# Designing a minibinder for a Chloroflexota response regulatory domain-containing protein

Target sequence: MTRQALLLFAMKDAEMEPMLARILVIDDEPDMCWVLEHILRPVGYAVTTTTRGAEALQLAAGGSYAVAFVDAKLADLDGLELASMIRQRSPHTAIVLISGYFYKEDRAIAEGLEQNLFAGFIAKPFDLTDVRRMARRAAEQAGVKNNADESYSVGGR

Starting binder sequence: SMIELRQSLYGTDQTMVQVFLQLKIEEKRANGDNEKADEYEKAYDELEKYKDEVQAAIDAGDDDVADLIDAAEDYIDEAEELLKQ

Co-folded model of the target and the binder:
Amino acid sequence: MTRQALLLFAMKDAEMEPMLARILVIDDEPDMCWVLEHILRPVGYAVTTTTRGAEALQLAAGGSYAVAFVDAKLADLDGLELASMIRQRSPHTAIVLISGYFYKEDRAIAEGLEQNLFAGFIAKPFDLTDVRRMARRAAEQAGVKNNADESYSVGGR
Amino acid sequence: SMIELRQSLYGTDQTMVQVFLQLKIEEKRANGDNEKADEYEKAYDELEKYKDEVQAAIDAGDDDVADLIDAAEDYIDEAEELLKQ
């Protein structure tokens, strides 16, 4: 076993291992994909982006993503329909819907939140903090689907 | 509706420019270029002010939301020009 392998192993034990949840970002605007990737990568996520709904379905079929950020309006597919299809193919993937469309009166979005189709919703305009907070909450939701070992107590604060 | 389309386009443009400004501010602060970072931060603060005005008008059901979006887009255009420098 090489010294480099020992150091990498020790670094993984010593808090050098941030959350490694994989996030899929789907937005038909390439600059938005770039923005979301650059918000999320510095805080420890592995990010894959796509501008196409059809590619998103192929990527999701691998079932390796904890969170998918889905723009509600895509050039090739309805983002709400895409979210439903991703959930069917990868039931453990938490969906965060992003929309710049006026949504507070949209029954499909409200129903999706009530039925846990979506783990959350972000309305445009948003900033770095909105995205990072939502990613953390959605990834925790997906991560708790590993069976709970009683090594953690529900602490105060 | 046309108002919903305008809000969607505005929200996307505002988001992109705000986040690009935030990333530039972080970069310039890290490199010690505080004068440039202050310039970006001023532009960011103006965009936040107009975003808040647009949101307040939407929440109040105000008839002039479209006019406020037009004004906010002028500031978005100014910030985009700043980012090209």

All structures and outcomes here are computed predictions, not laboratory measurements.

## Q7->V + Q22->N + I58->V

Problem: How do swaps in binder helices 1 and 2 compare with the starting baseline?

Solution: They are expected to reduce affinity sharply, leaving no reliable pose. Baseline Q22 packs against target D127 and L128 and hydrogen-bonds to the L128 backbone, which the shorter asparagine may not reach. Q7 only grazes target F102 and I58 makes no lasting contact, but no swap is tested separately.

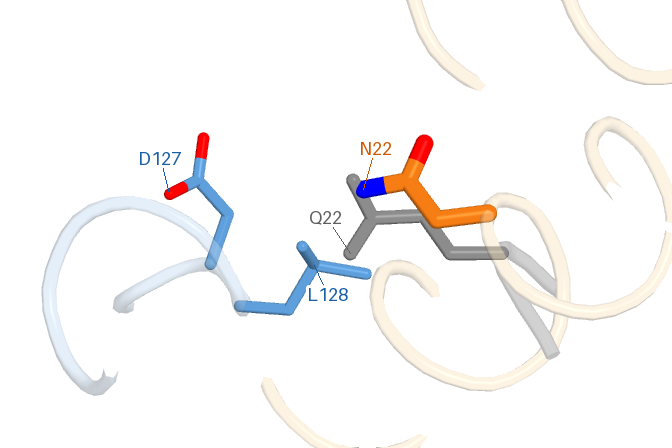
Q22->N beside target D127 and L128, with the old side chain gray, the new one orange and target residues blue. These views use one predicted model apiece and draw its polar contacts as dashes; the discussion ignores those that don't recur across predictions.

## E4->S + Q22->E + I58->T

Problem: What follows from these polar replacements in helices 1 and 2?

Solution: The candidate is predicted to be very harmful, and its placement is uncertain. Serine shortens binder E4, which rests on target F102, while E22 would bring negative charge near target D127. Either could matter, as could T58.

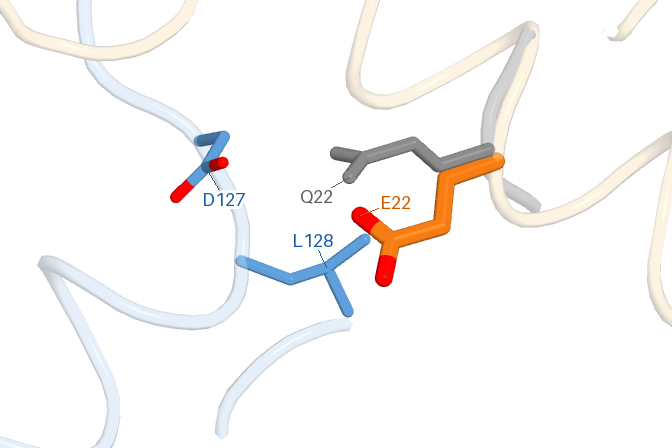
Q22->E laid onto the earlier pose, near target D127 and L128.

## T15->I

Problem: What does isoleucine do midway along helix 1?

Solution: This swap is expected to reduce affinity greatly, with no dependable pose. Binder T15 nestles against target M32 and F126 and hydrogen-bonds to the F126 backbone. Isoleucine is similarly branched but has no hydroxyl, suggesting that the bond matters.

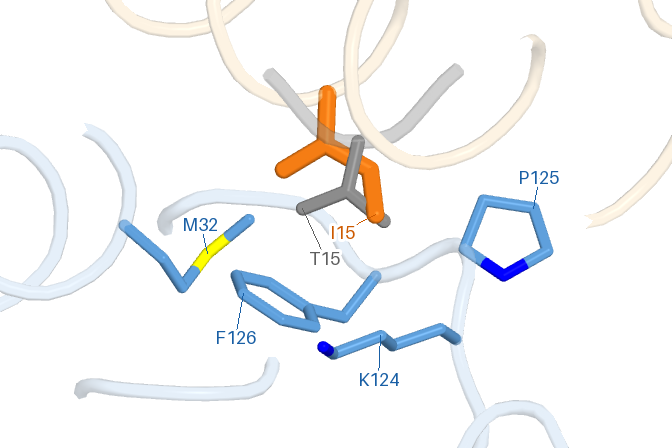
T15->I among target M32, K124, P125 and F126.

## V19->Y

Problem: How does an aromatic ring fare at position 19 of helix 1?

Solution: It is predicted to be harmless, without displacing the baseline. Binder V19 touches target V35, I39 and D127. In a shifted pose, Y19 meets M32, V35 and F126 and bonds to the F126 backbone. Binder L23 picks up I39, but T15 loses its packing and Q22 its backbone bond, so gains and losses may cancel.

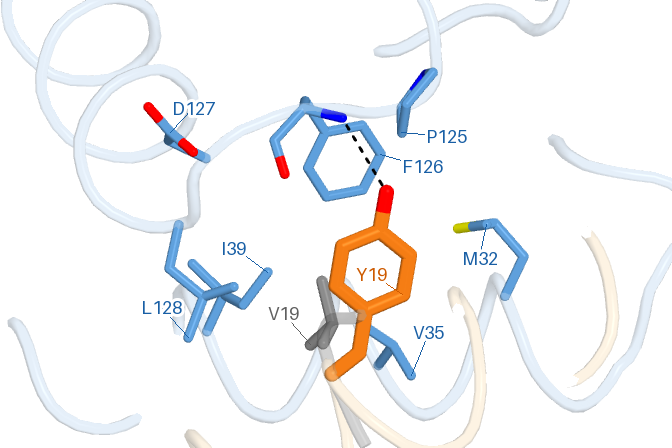
V19->Y with target M32, V35, I39 and F126.

## G11->V + Q14->M

Problem: What happens with these hydrophobic swaps in helix 1?

Solution: A large loss of affinity is expected, and no convincing pose emerges. Binder G11 skims target K124 and P125, and Q14 leans on P125. Branched valine may crowd this loop, though methionine could also be responsible.

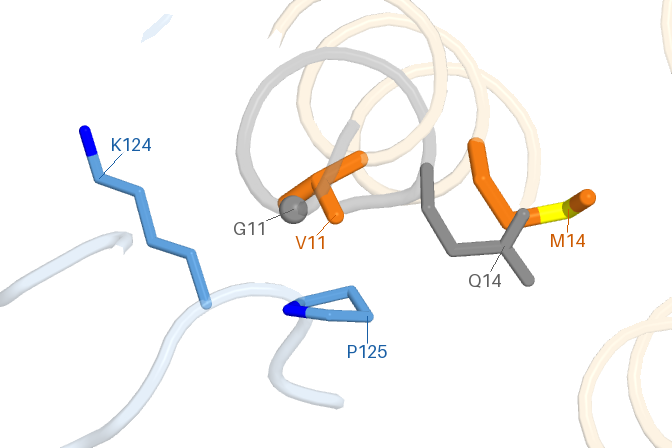
G11->V + Q14->M beside target K124 and P125.

## G11->A + Q14->M + V19->F

Problem: How does this combination along helix 1 fare?

Solution: It is predicted to be harmful. The binder docks differently: A11 brushes target W34, M14 lacks the P125 contact of Q14, and F19 lies on E29 and M32 instead of V35, I39 and D127. With everything displaced, individual effects are unclear.

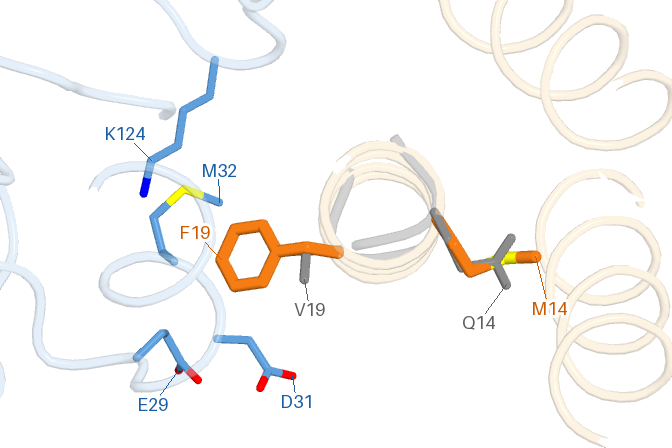
V19->F + Q14->M near target E29, D31, M32 and K124, with the old binder laid onto the new pose.

## T15->Y

Problem: What does tyrosine do at binder position 15?

Solution: The swap is expected to reduce affinity, and the pose is unresolved. Tyrosine keeps a hydroxyl, but on a long, bulky ring that probably cannot reproduce threonine's fit against target M32 and the F126 backbone.

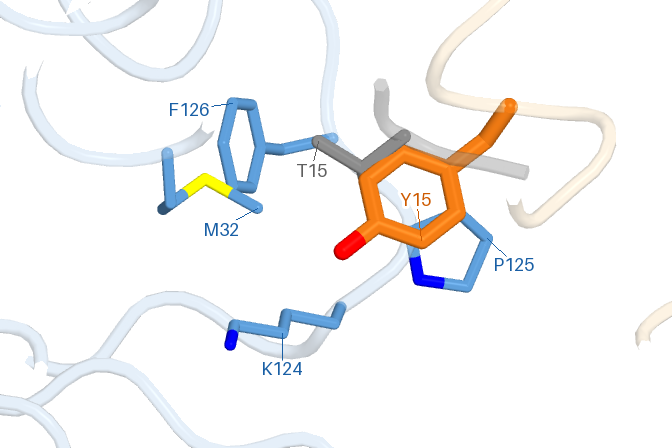
T15->Y among target M32, K124, P125 and F126.

## G11->A

Problem: What does adding a methyl group to helix 1 do?

Solution: It is expected to enhance affinity greatly, and this candidate becomes the baseline. Where glycine hardly reaches the target, A11 packs against Y101 and K124. Binder Q7 and I58 also settle on target F102. Alanine plausibly fills a small gap while steadying the helix.

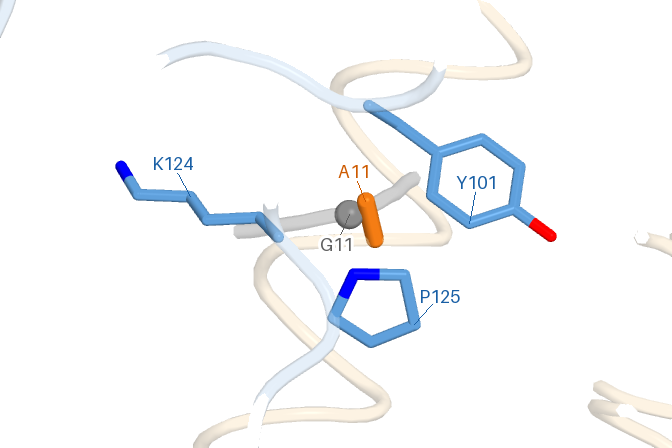
G11->A beside target Y101, K124 and P125.

## A11->E + Q22->R + E26->A

Problem: How does redistributing charge along helix 1 compare with the new baseline?

Solution: Predicted affinity is about unchanged, so the baseline stays. In a different pose, R22 leaves target D127 and L128 for salt bridges with E29 and D31. E11 only grazes target W34, and A26 gives up E26's salt bridge to target R132. The new charge pairing may offset these losses.

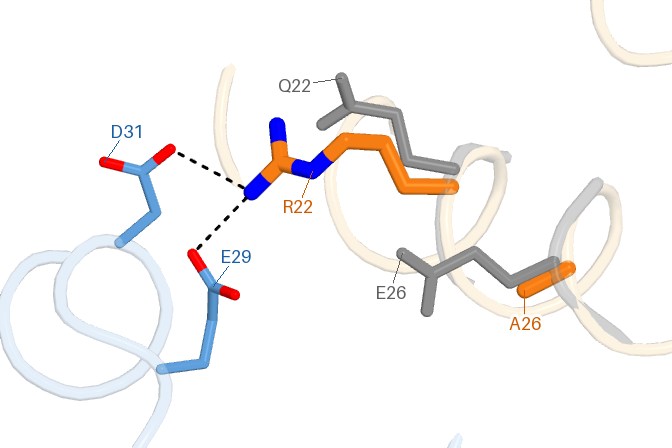
Q22->R + E26->A with target E29 and D31, the old binder laid onto the new pose.

## Q7->I + A11->S + T15->I

Problem: What comes of changing successive turns of helix 1?

Solution: The set is predicted to be severely harmful, with no trustworthy pose. It alters the side chains facing target F102 (Q7), Y101 and K124 (A11), and M32 and F126 (T15). The earlier result for T15->I suggests that swap could suffice.

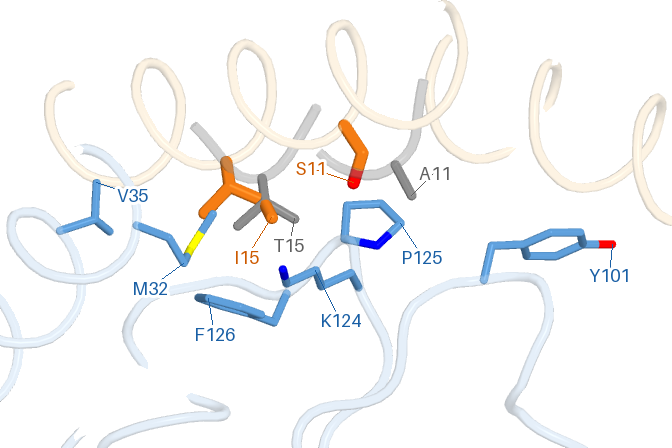
T15->I + A11->S near target M32, Y101, K124 and F126.

## T15->I

Problem: How does this swap behave alone with A11 present?

Solution: Again, a steep drop in affinity is expected, and the binder cannot be placed reliably. A11 apparently does not compensate for removing the threonine that bonds to the backbone of target F126.

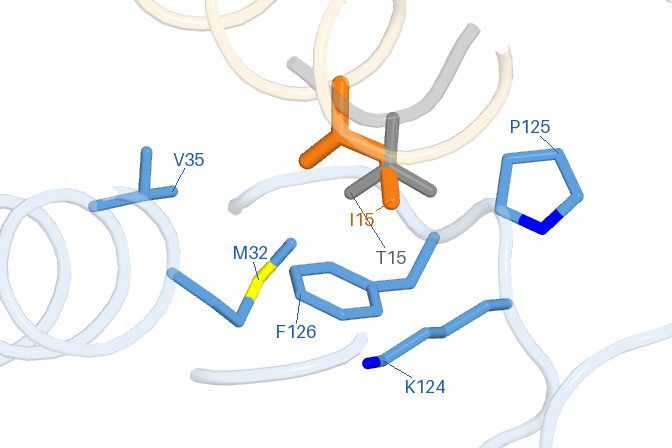
T15->I near target M32, V35, P125 and F126.

## Q22->E

Problem: What does exchanging this helix 1 amide for an acid do?

Solution: It is predicted to be highly harmful. E22 keeps the packing and the bond to target L128's backbone, but replaces Q22's hydrogen bond to target D127 with a close approach of negative charges. Repulsion is the likely cause, and binder Q7, M16 and V19 also lose contacts.

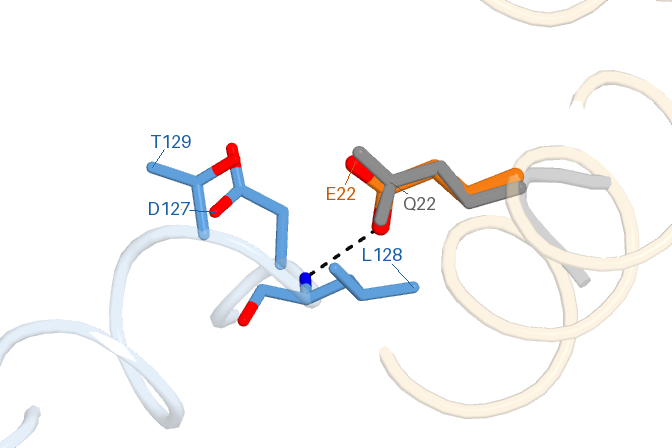
Q22->E beside target D127, L128 and T129.

## F20->K + K51->R

Problem: How do these basic replacements in helices 1 and 2 fare?

Solution: Together they are expected to enhance affinity, and both enter the baseline. K20 retains F20's contact with target W34 but not V35, and R51 rests on target P125 as lysine did. Binder T12 gains a hydrogen bond to target K124, and Q18 to the F126 backbone. Binder E48 no longer sits close to like-charged D127, though Q7 and I58 leave F102. These adjustments may explain the gain, but neither swap is isolated.

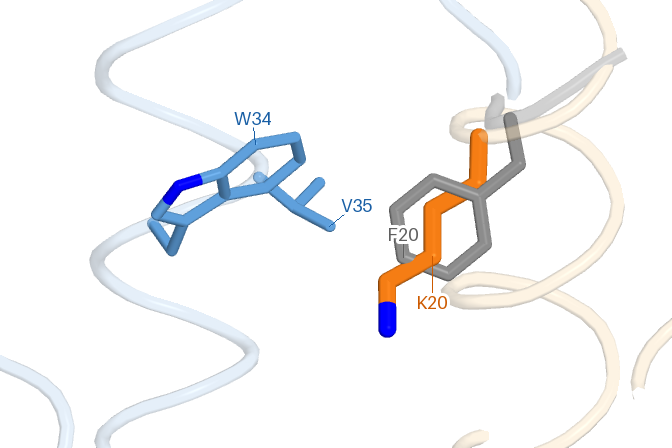
F20->K beside target W34 and V35.

## T15->I

Problem: What does isoleucine do with K20 and R51 in place?

Solution: It is expected to reduce affinity substantially. I15 still touches target F126 but loses the backbone bond and M32. Binder A11 and T12 also let go of target K124, suggesting that threonine positions this whole stretch of helix.

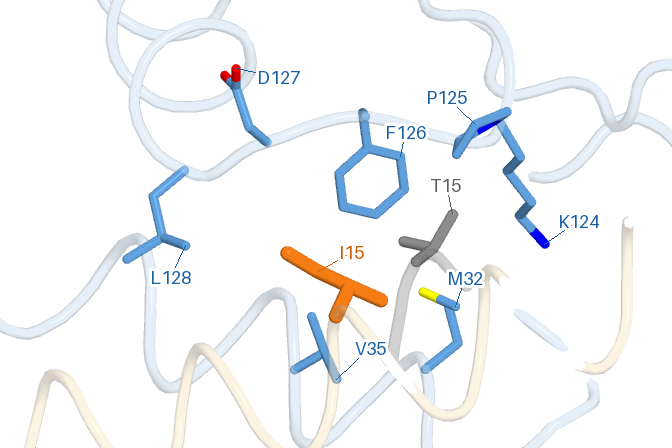
T15->I among target M32, K124, P125 and F126.

## E4->K + T12->S + Q55->L

Problem: What results from these swaps across helices 1 and 2?

Solution: The combination is predicted to be helpful and becomes the baseline. L55 trades Q55's hydrogen bond to target Y101 for packing on both Y101 and P125, rings that suit a hydrophobic partner. Binder D59 now bonds to Y101, and Q7 regains target F102. S12 bonds to target E29 where T12 bonded to K124, while K4 remains peripheral. No single swap can be credited.

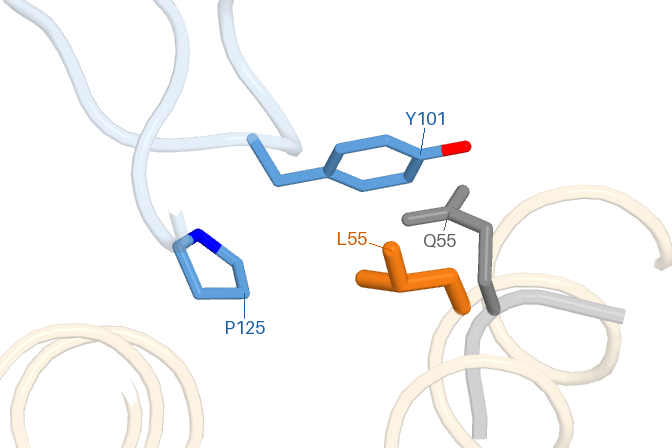
Q55->L beside target Y101 and P125.

## L21->V + Y44->F

Problem: What does trimming side chains in helices 1 and 2 do?

Solution: It is predicted to be harmless but no improvement, so the baseline stands. Neither L21 nor V21 holds a target contact. F44 loses Y44's hydrogen bond to target D127, which therefore seems dispensable.

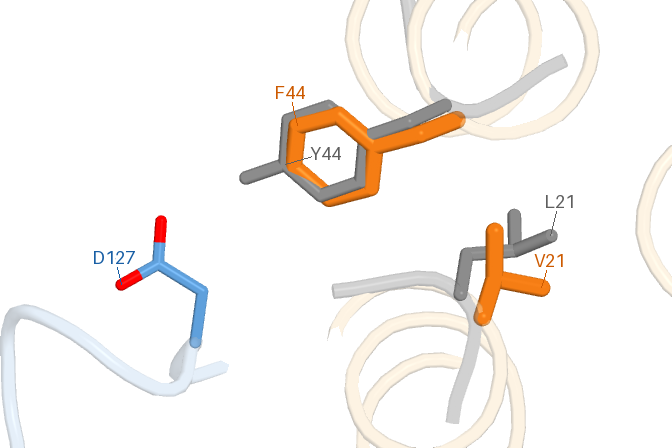
Y44->F + L21->V with target D127.

## What the target wants

The best design carries E4->K + G11->A + T12->S + F20->K + K51->R + Q55->L. It has a confidently modelled interface and is expected to bind far more strongly than the start.

Final binder sequence: SMIKLRQSLYASDQTMVQVKLQLKIEEKRANGDNEKADEYEKAYDELEKYRDEVLAAIDAGDDDVADLIDAAEDYIDEAEELLKQ

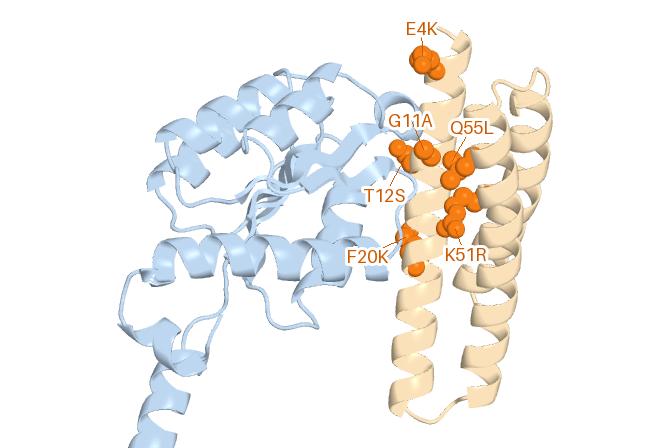
The final complex, target pale blue and binder pale orange, with side chains that differ from the start as orange spheres.

The predictions favor a first helix fitted closely to the target's K124 to D127 loop. In this pose, the binder's clearest preferences are small alanine at 11 against K124, threonine at 15 bonding to the F126 backbone, and neutral glutamine at 22 beside D127 and L128.

Around these, hydrophobic binder M16, V19 and L23 cover the target helix bearing M32, W34, V35 and I39. Binder K20 meets W34, and acidic E26 pairs with target R132. On helix 2, R51, L55 and I58 cover target P125 and Y101, while D59 pairs with target K104, though their individual contributions are untested.

The predictions disfavor isoleucine or tyrosine at 15, negative charge at 22 next to D127, and a return to glycine at 11. Aromatic rings at 19 appear only in altered poses, with no predicted gain.